The starting design is a 76-residue minibinder that rests its first and third helices against a DUF5667 domain-containing protein.

Target: MGLIKKISTVTLSFILGAGIMRGVDVINYNSNLDKKINHLEEMQRYYGTKAVSYNLNFRDLFHNDILPLDDPSMREIGKKAEDFQKKADSYQPKIDSLENEKISYLDF

Starting design: MSEEEFKREMYRYIAKFASDIADMIIDGKVKSEEEAYKVGEIVYNILISKGFELDKEEFLKNFMNFASRVFEVKAQ

The binder's first helix runs from a target loop (I66, L67, P68, D71) along a helical face that includes N57, Y54, K50 and Y46. Its third helix lies beside the target's T49, V52, S53, L56 and D60. All structures here are computed, so every effect on binding is a prediction, not a measurement. Edits are always in the binder, and the parent sequence is the best design so far.

What follows from D to L at position 23 and R to H at position 69?

Prediction: The modelled interface deteriorates sharply, with no reliable pose. Binder D23 pairs with target K50 and hydrogen-bonds to Y54, while binder R69 pairs with target D60. Leucine and mostly neutral histidine are probably poor substitutes for these charges.

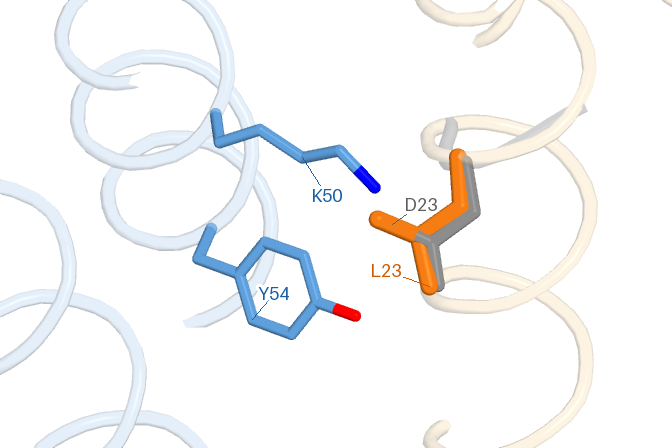
D to L at position 23 near target K50 and Y54, overlaid on the parent pose, with the old side chain gray, the new orange and target residues blue. The close-ups each come from a single predicted structure, whose polar contacts are dashed; the discussion ignores those that don't recur across predictions.

How about R to F at position 8, Y to H at 11, R to Q at 12 and V to F at 73?

Prediction: The effect is strongly negative, and the binder's placement becomes uncertain. The first three positions cover the target loop, and binder V73 sits against target T49 and V52. No single edit can be blamed.

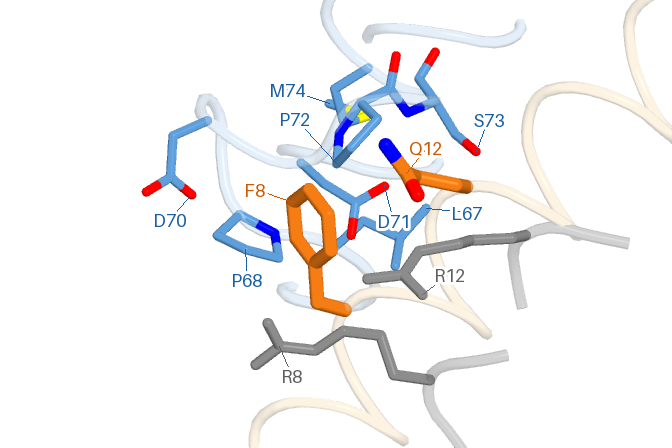
R to Q at position 12 and R to F at 8 near target L67, P68 and D71, overlaid on the parent pose.

Suppose we make R to I at position 8, R to K at 12, I to V at 26 and V to I at 73?

Prediction: These edits are predicted to destabilize the complex severely, leaving no dependable pose. Three are conservative, but even similar side chains differ in reach: valine may cover less of target Y46, T49 and K50 than binder I26 does.

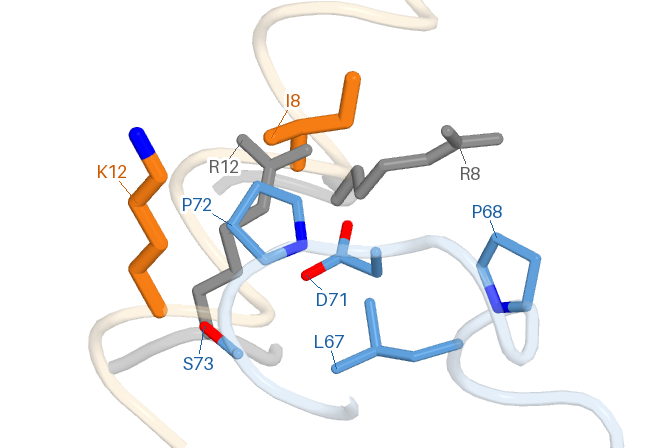
R to K at position 12 and R to I at 8 near target L67, P68 and D71, overlaid on the parent pose.

What comes of A to S at position 22 with R to T at 69?

Prediction: The modelled interface deteriorates badly, and no clear pose emerges. Binder A22 only grazes target S53, so the likelier cause is that short, neutral threonine cannot replace the salt bridge to target D60.

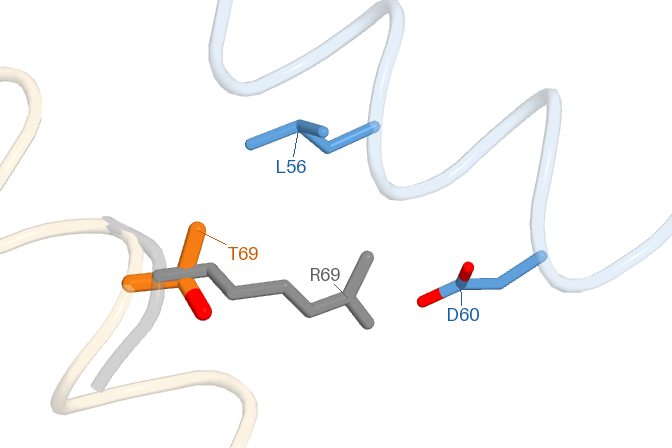
R to T at position 69, with target L56 and D60.

And R to I at position 8, A to Y at 15, F to H at 66 and R to Y at 69?

Prediction: The effect is heavily negative, with the docking unresolved. Tyrosine may crowd the spot where binder A15 meets target N57 and L61. The candidate also gives up the charge facing target D60 and the phenyl ring against L56.

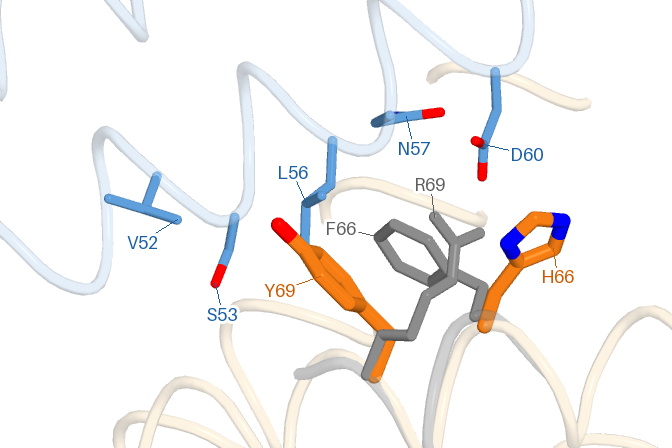
F to H at position 66 and R to Y at 69 near target L56, N57 and D60, overlaid on the parent pose.

What about Y to L at position 11, I to M at 26, D to E at 27 and F to Q at 66?

Prediction: This candidate is predicted to destabilize the complex greatly and has no trustworthy pose. It removes aromatic rings from target I66 and L67 and from L56 and N57, while reshaping the side chains facing Y46 and K50. Any of these changes could contribute.

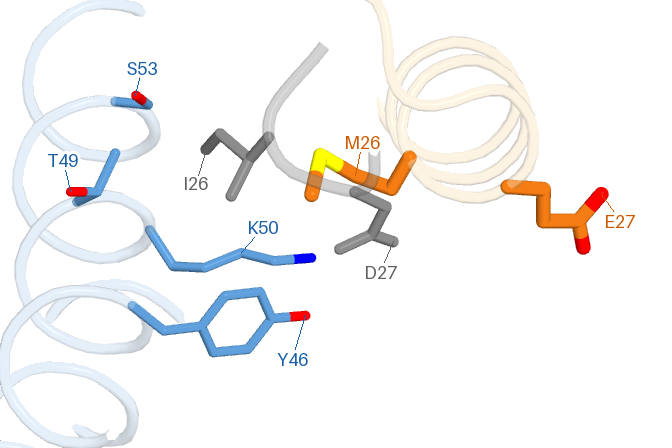
I to M at position 26 and D to E at 27 near target Y46 and K50, overlaid on the parent pose.

What do R to H at position 8, R to G at 12, D to L at 23 and F to Y at 66 produce?

Prediction: The modelled interface deteriorates drastically, without a settled pose. The side chains that pair with target D71 and K50 are gone, and glycine may loosen the first helix.

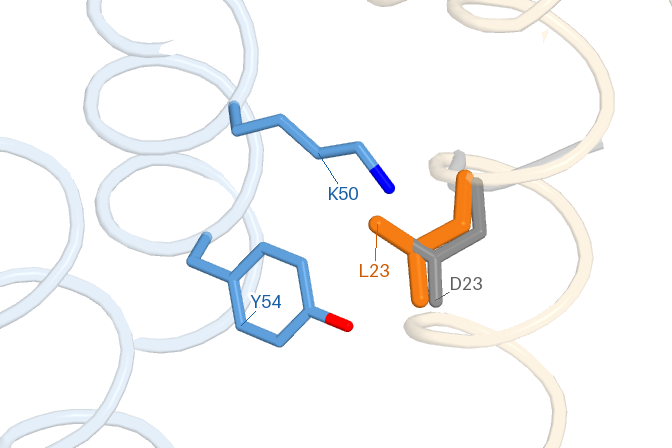
D to L at position 23 near target K50 and Y54, overlaid on the parent pose.

What happens with F to A at position 17 and F to Y at 66?

Prediction: The pair is predicted to stabilize the complex, and both edits enter the parent sequence. Binder Y66 keeps the ring packing against target L56 and N57, and its hydroxyl adds a hydrogen bond to the backbone of S53. That is a plausible source of the gain, although position 17, which has no consistent target contact, could act indirectly.

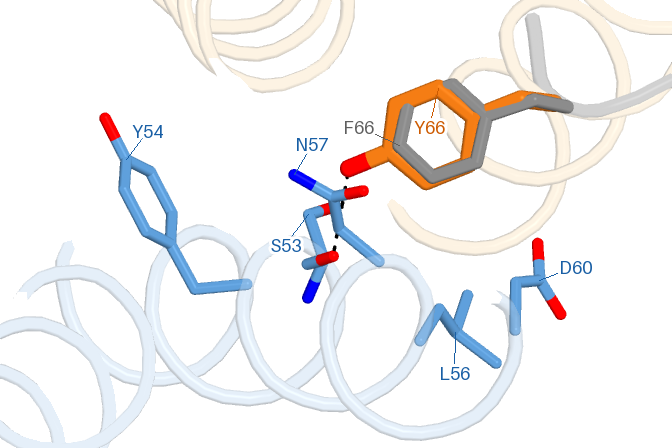
F to Y at position 66, with target S53, L56 and N57.

How does the new parent take R to M at position 8, A to S at 18, Y to H at 66 and V to S at 70?

Prediction: The effect is strongly negative. Binder H66 still touches target N57 but loses L56 and the bond to S53, and binder S70 lets go of S53 too. Binder M8 packs against the loop without arginine's salt bridge to target D71. The third helix's smaller footprint probably matters.

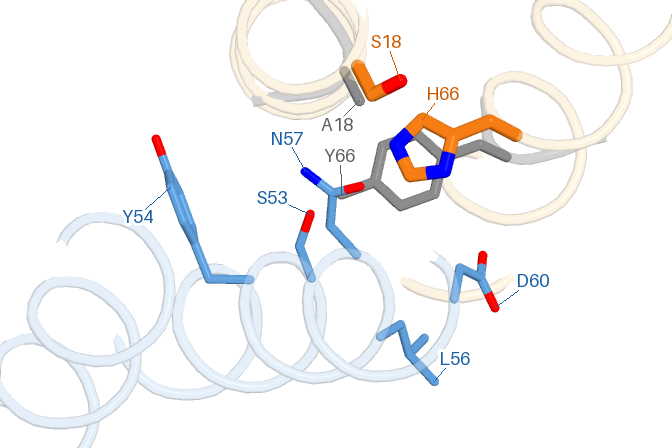
Y to H at position 66 and A to S at 18, with target S53, L56 and N57.

What if we pair Y to A at position 11 with A to N at 22?

Prediction: The modelled interface deteriorates. Binder N22 gains a hydrogen bond to the backbone of target S53, and binder A11 still touches target I66 and L67. However, binder V70 loses S53, and binder R12 loses packing against target D71 and S73. A new hydrogen bond may not repay lost packing.

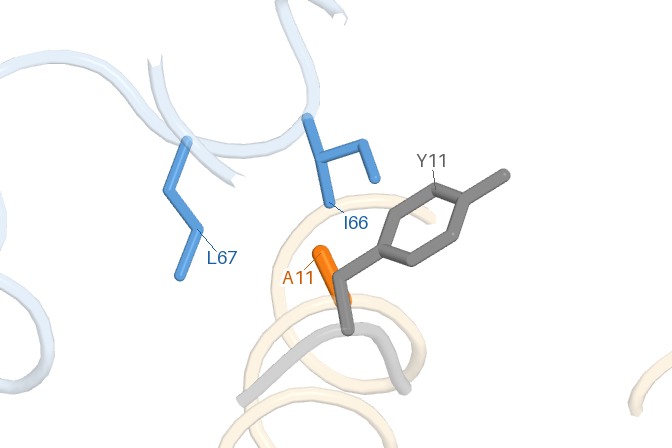
Y to A at position 11, with target I66 and L67.

Where do R to F at position 8, D to H at 23, D to R at 27 and Y to W at 66 lead?

Prediction: They are predicted to destabilize the complex severely, and no reliable pose remains. Both aspartates pairing with target K50 disappear, and arginine may repel that lysine. Tryptophan also lacks the hydroxyl that reaches target S53.

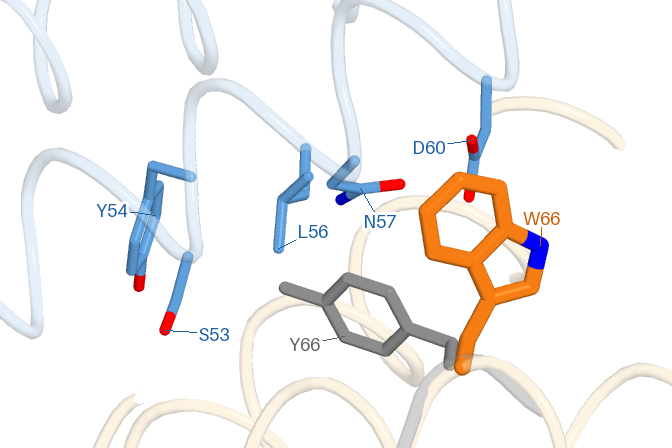
Y to W at position 66 near target S53, L56 and N57, overlaid on the parent pose.

How about S to R at position 19 and V to L at 73?

Prediction: The effect is sharply negative, with the binder's position in doubt. Binder S19 fits against target Y54 and hydrogen-bonds to N57, where arginine may be too long. Leucine could also disturb the fit at target T49 and V52.

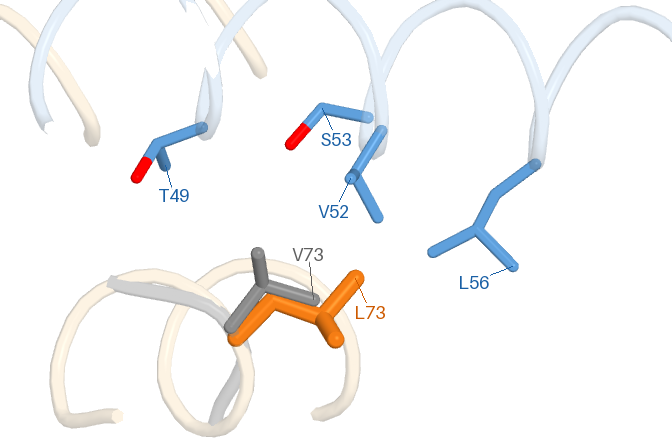
V to L at position 73 near target T49 and V52, overlaid on the parent pose.

What results from Y to M at position 11 and I to M at 26?

Prediction: The modelled interface deteriorates greatly, and the docking is uncertain. Methionine is hydrophobic but flexible, so it may replace neither the ring against target I66 and L67 nor the branched shape against Y46, T49 and K50.

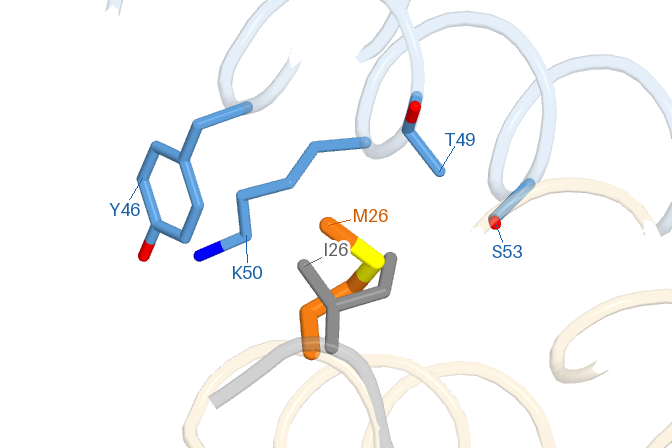
I to M at position 26, with target Y46, T49 and K50.

What about K to R at position 7, Y to H at 11, A to K at 18 and S to N at 19?

Prediction: The effect is positive, and all four edits join the parent sequence. Binder R7 now hydrogen-bonds to the backbone of target I66. Binder K18, where alanine only brushed target N57, hydrogen-bonds to it and forms a salt bridge with D60. Binder H11 and N19 keep their predecessors' partners. The added polar contacts seem to outweigh some lost packing at target L67 and L61, though no edit is tested alone.

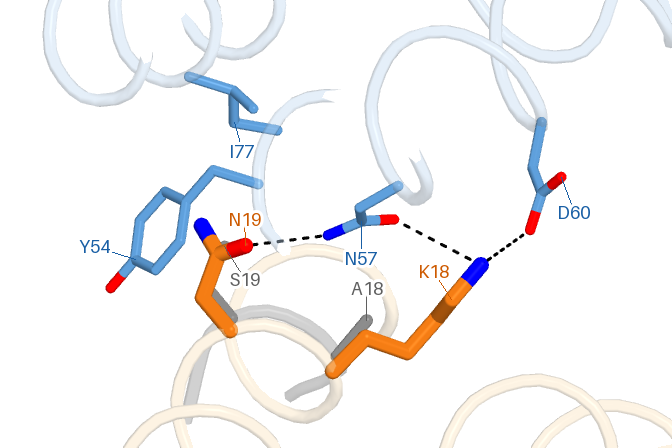
S to N at position 19 and A to K at 18, with target Y54, N57 and D60.

What follows from R to Q at position 7, D to E at 27, Y to N at 66 and R to G at 69?

Prediction: The modelled interface deteriorates sharply. Binder Q7 loses target I66, binder N66 hardly reaches target N57, and binder G69 cannot pair with target D60. Binder E27 trades a hydrogen bond to target Y46 for a salt bridge to K50. A new bond from binder N62 to target D60 apparently cannot compensate.

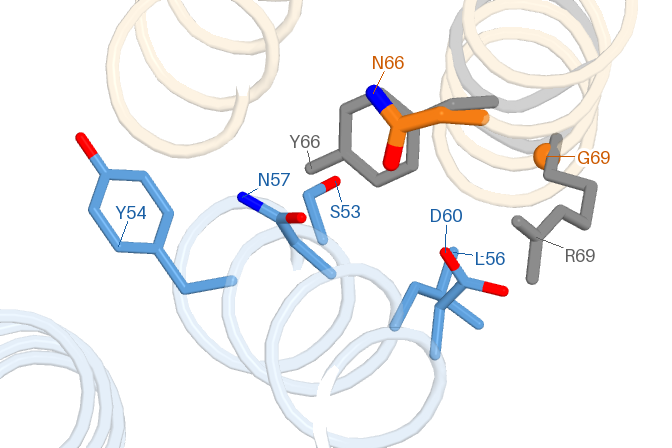
Y to N at position 66 and R to G at 69, with target S53, L56, N57 and D60.

Suppose we make R to N at position 12, N to M at 19, V to S at 70 and K to Q at 74?

Prediction: The candidate is predicted to destabilize the complex greatly, with no dependable pose. Methionine cannot reproduce binder N19's hydrogen bond to target N57, and serine offers less surface to target S53. The charge facing target D71 also goes, while binder K74 makes only marginal contact to begin with.

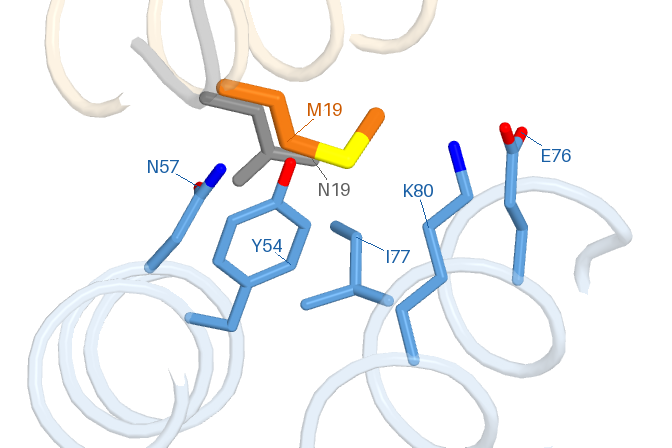
N to M at position 19, with target Y54 and N57.

What do R to K at position 8 and R to S at 12 bring?

Prediction: The effect is roughly neutral, and the parent sequence stays. Binder K8 still packs against target L67 and P68. Binder S12 gives up the salt bridge to target D71 but hydrogen-bonds to target S73, suggesting that this bridge is replaceable here.

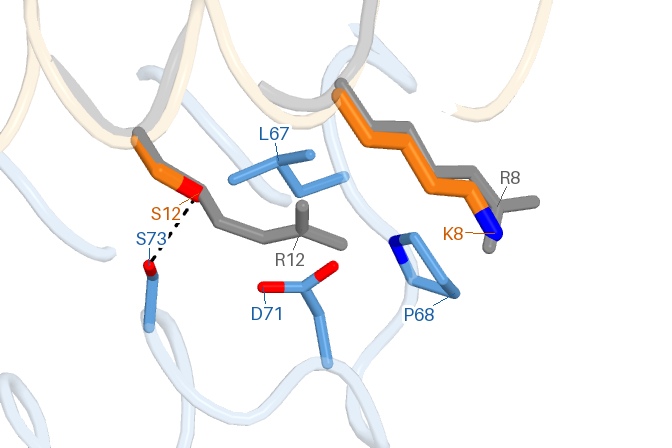
R to K at position 8 and R to S at 12, with target L67, P68, D71 and S73.

And A to I at position 15 with V to F at 73?

Prediction: The pair is predicted to destabilize the complex. Binder I15 reaches target L61, and binder F73 leaves target T49 to cover V52, S53 and L56. Meanwhile, binder R69 loses its salt bridge to target D60 and binder V70 loses S53, so the added bulk may displace useful neighbours.

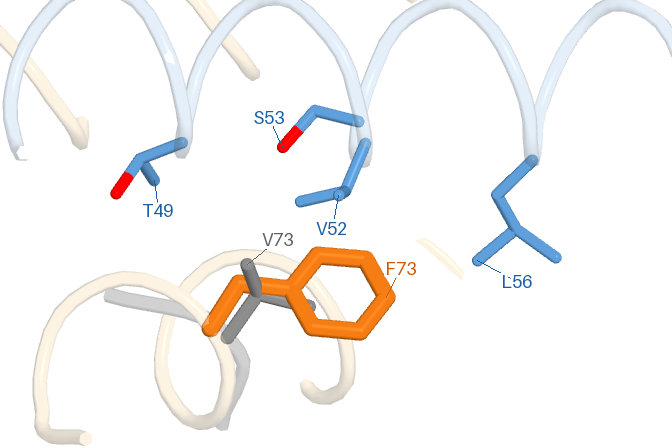
V to F at position 73, with target T49, V52, S53 and L56.

What happens with R to K at position 12, I to V at 26, Y to H at 66 and R to N at 69?

Prediction: The effect is strongly negative. Binder K12 and V26 keep the same partners, but binder H66 loses target S53 and L56, and binder N69 loses target D60. Some first-helix contacts with target I66, L67 and N57 also vanish. The third-helix edits are the likelier cause.

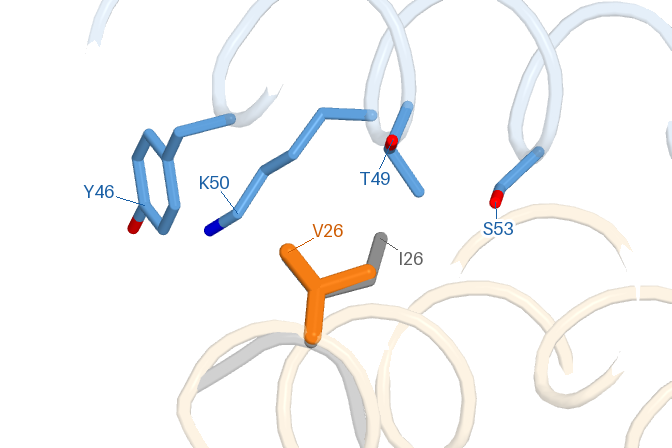
I to V at position 26, with target Y46, T49 and K50.

The best design carries R7, H11, A17, K18, N19 and Y66. Its modelled interface is confident and greatly improved over the start.

Final design: MSEEEFRREMHRYIAKAKNDIADMIIDGKVKSEEEAYKVGEIVYNILISKGFELDKEEFLKNFMNYASRVFEVKAQ

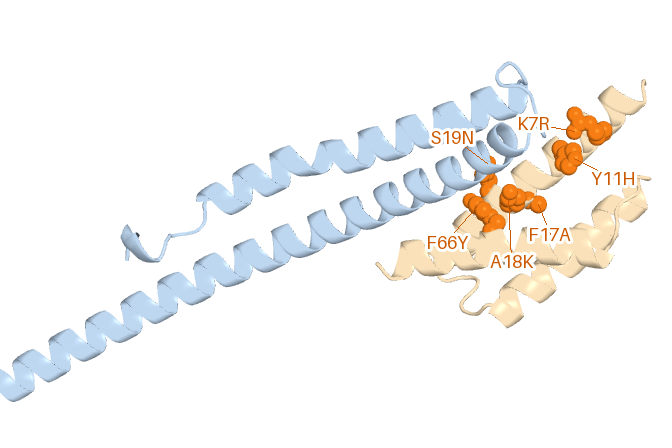
The final complex, with the target pale blue, the binder pale orange and side chains that differ from the start as orange spheres.

What does this target want from a binder? Since the edits come in groups, each preference is an inference. The predictions favor tyrosine at binder position 66, packing against target L56 and N57 while bonding to the S53 backbone. They favor positive side chains at 18 and 69 for target D60, aspartates at 23 and 27 near target K50, Y54 and Y46, and a compact polar residue at 19 for target N57. Branched hydrophobic residues suit 26, 70 and 73. At the target loop, arginine at 7 and a ring at 11 are favored, while 8 and 12 allow some polar substitution. The predictions argue against removing the charges at 23 or 69, shrinking 66 or 70, and adding bulk around 15 and 73.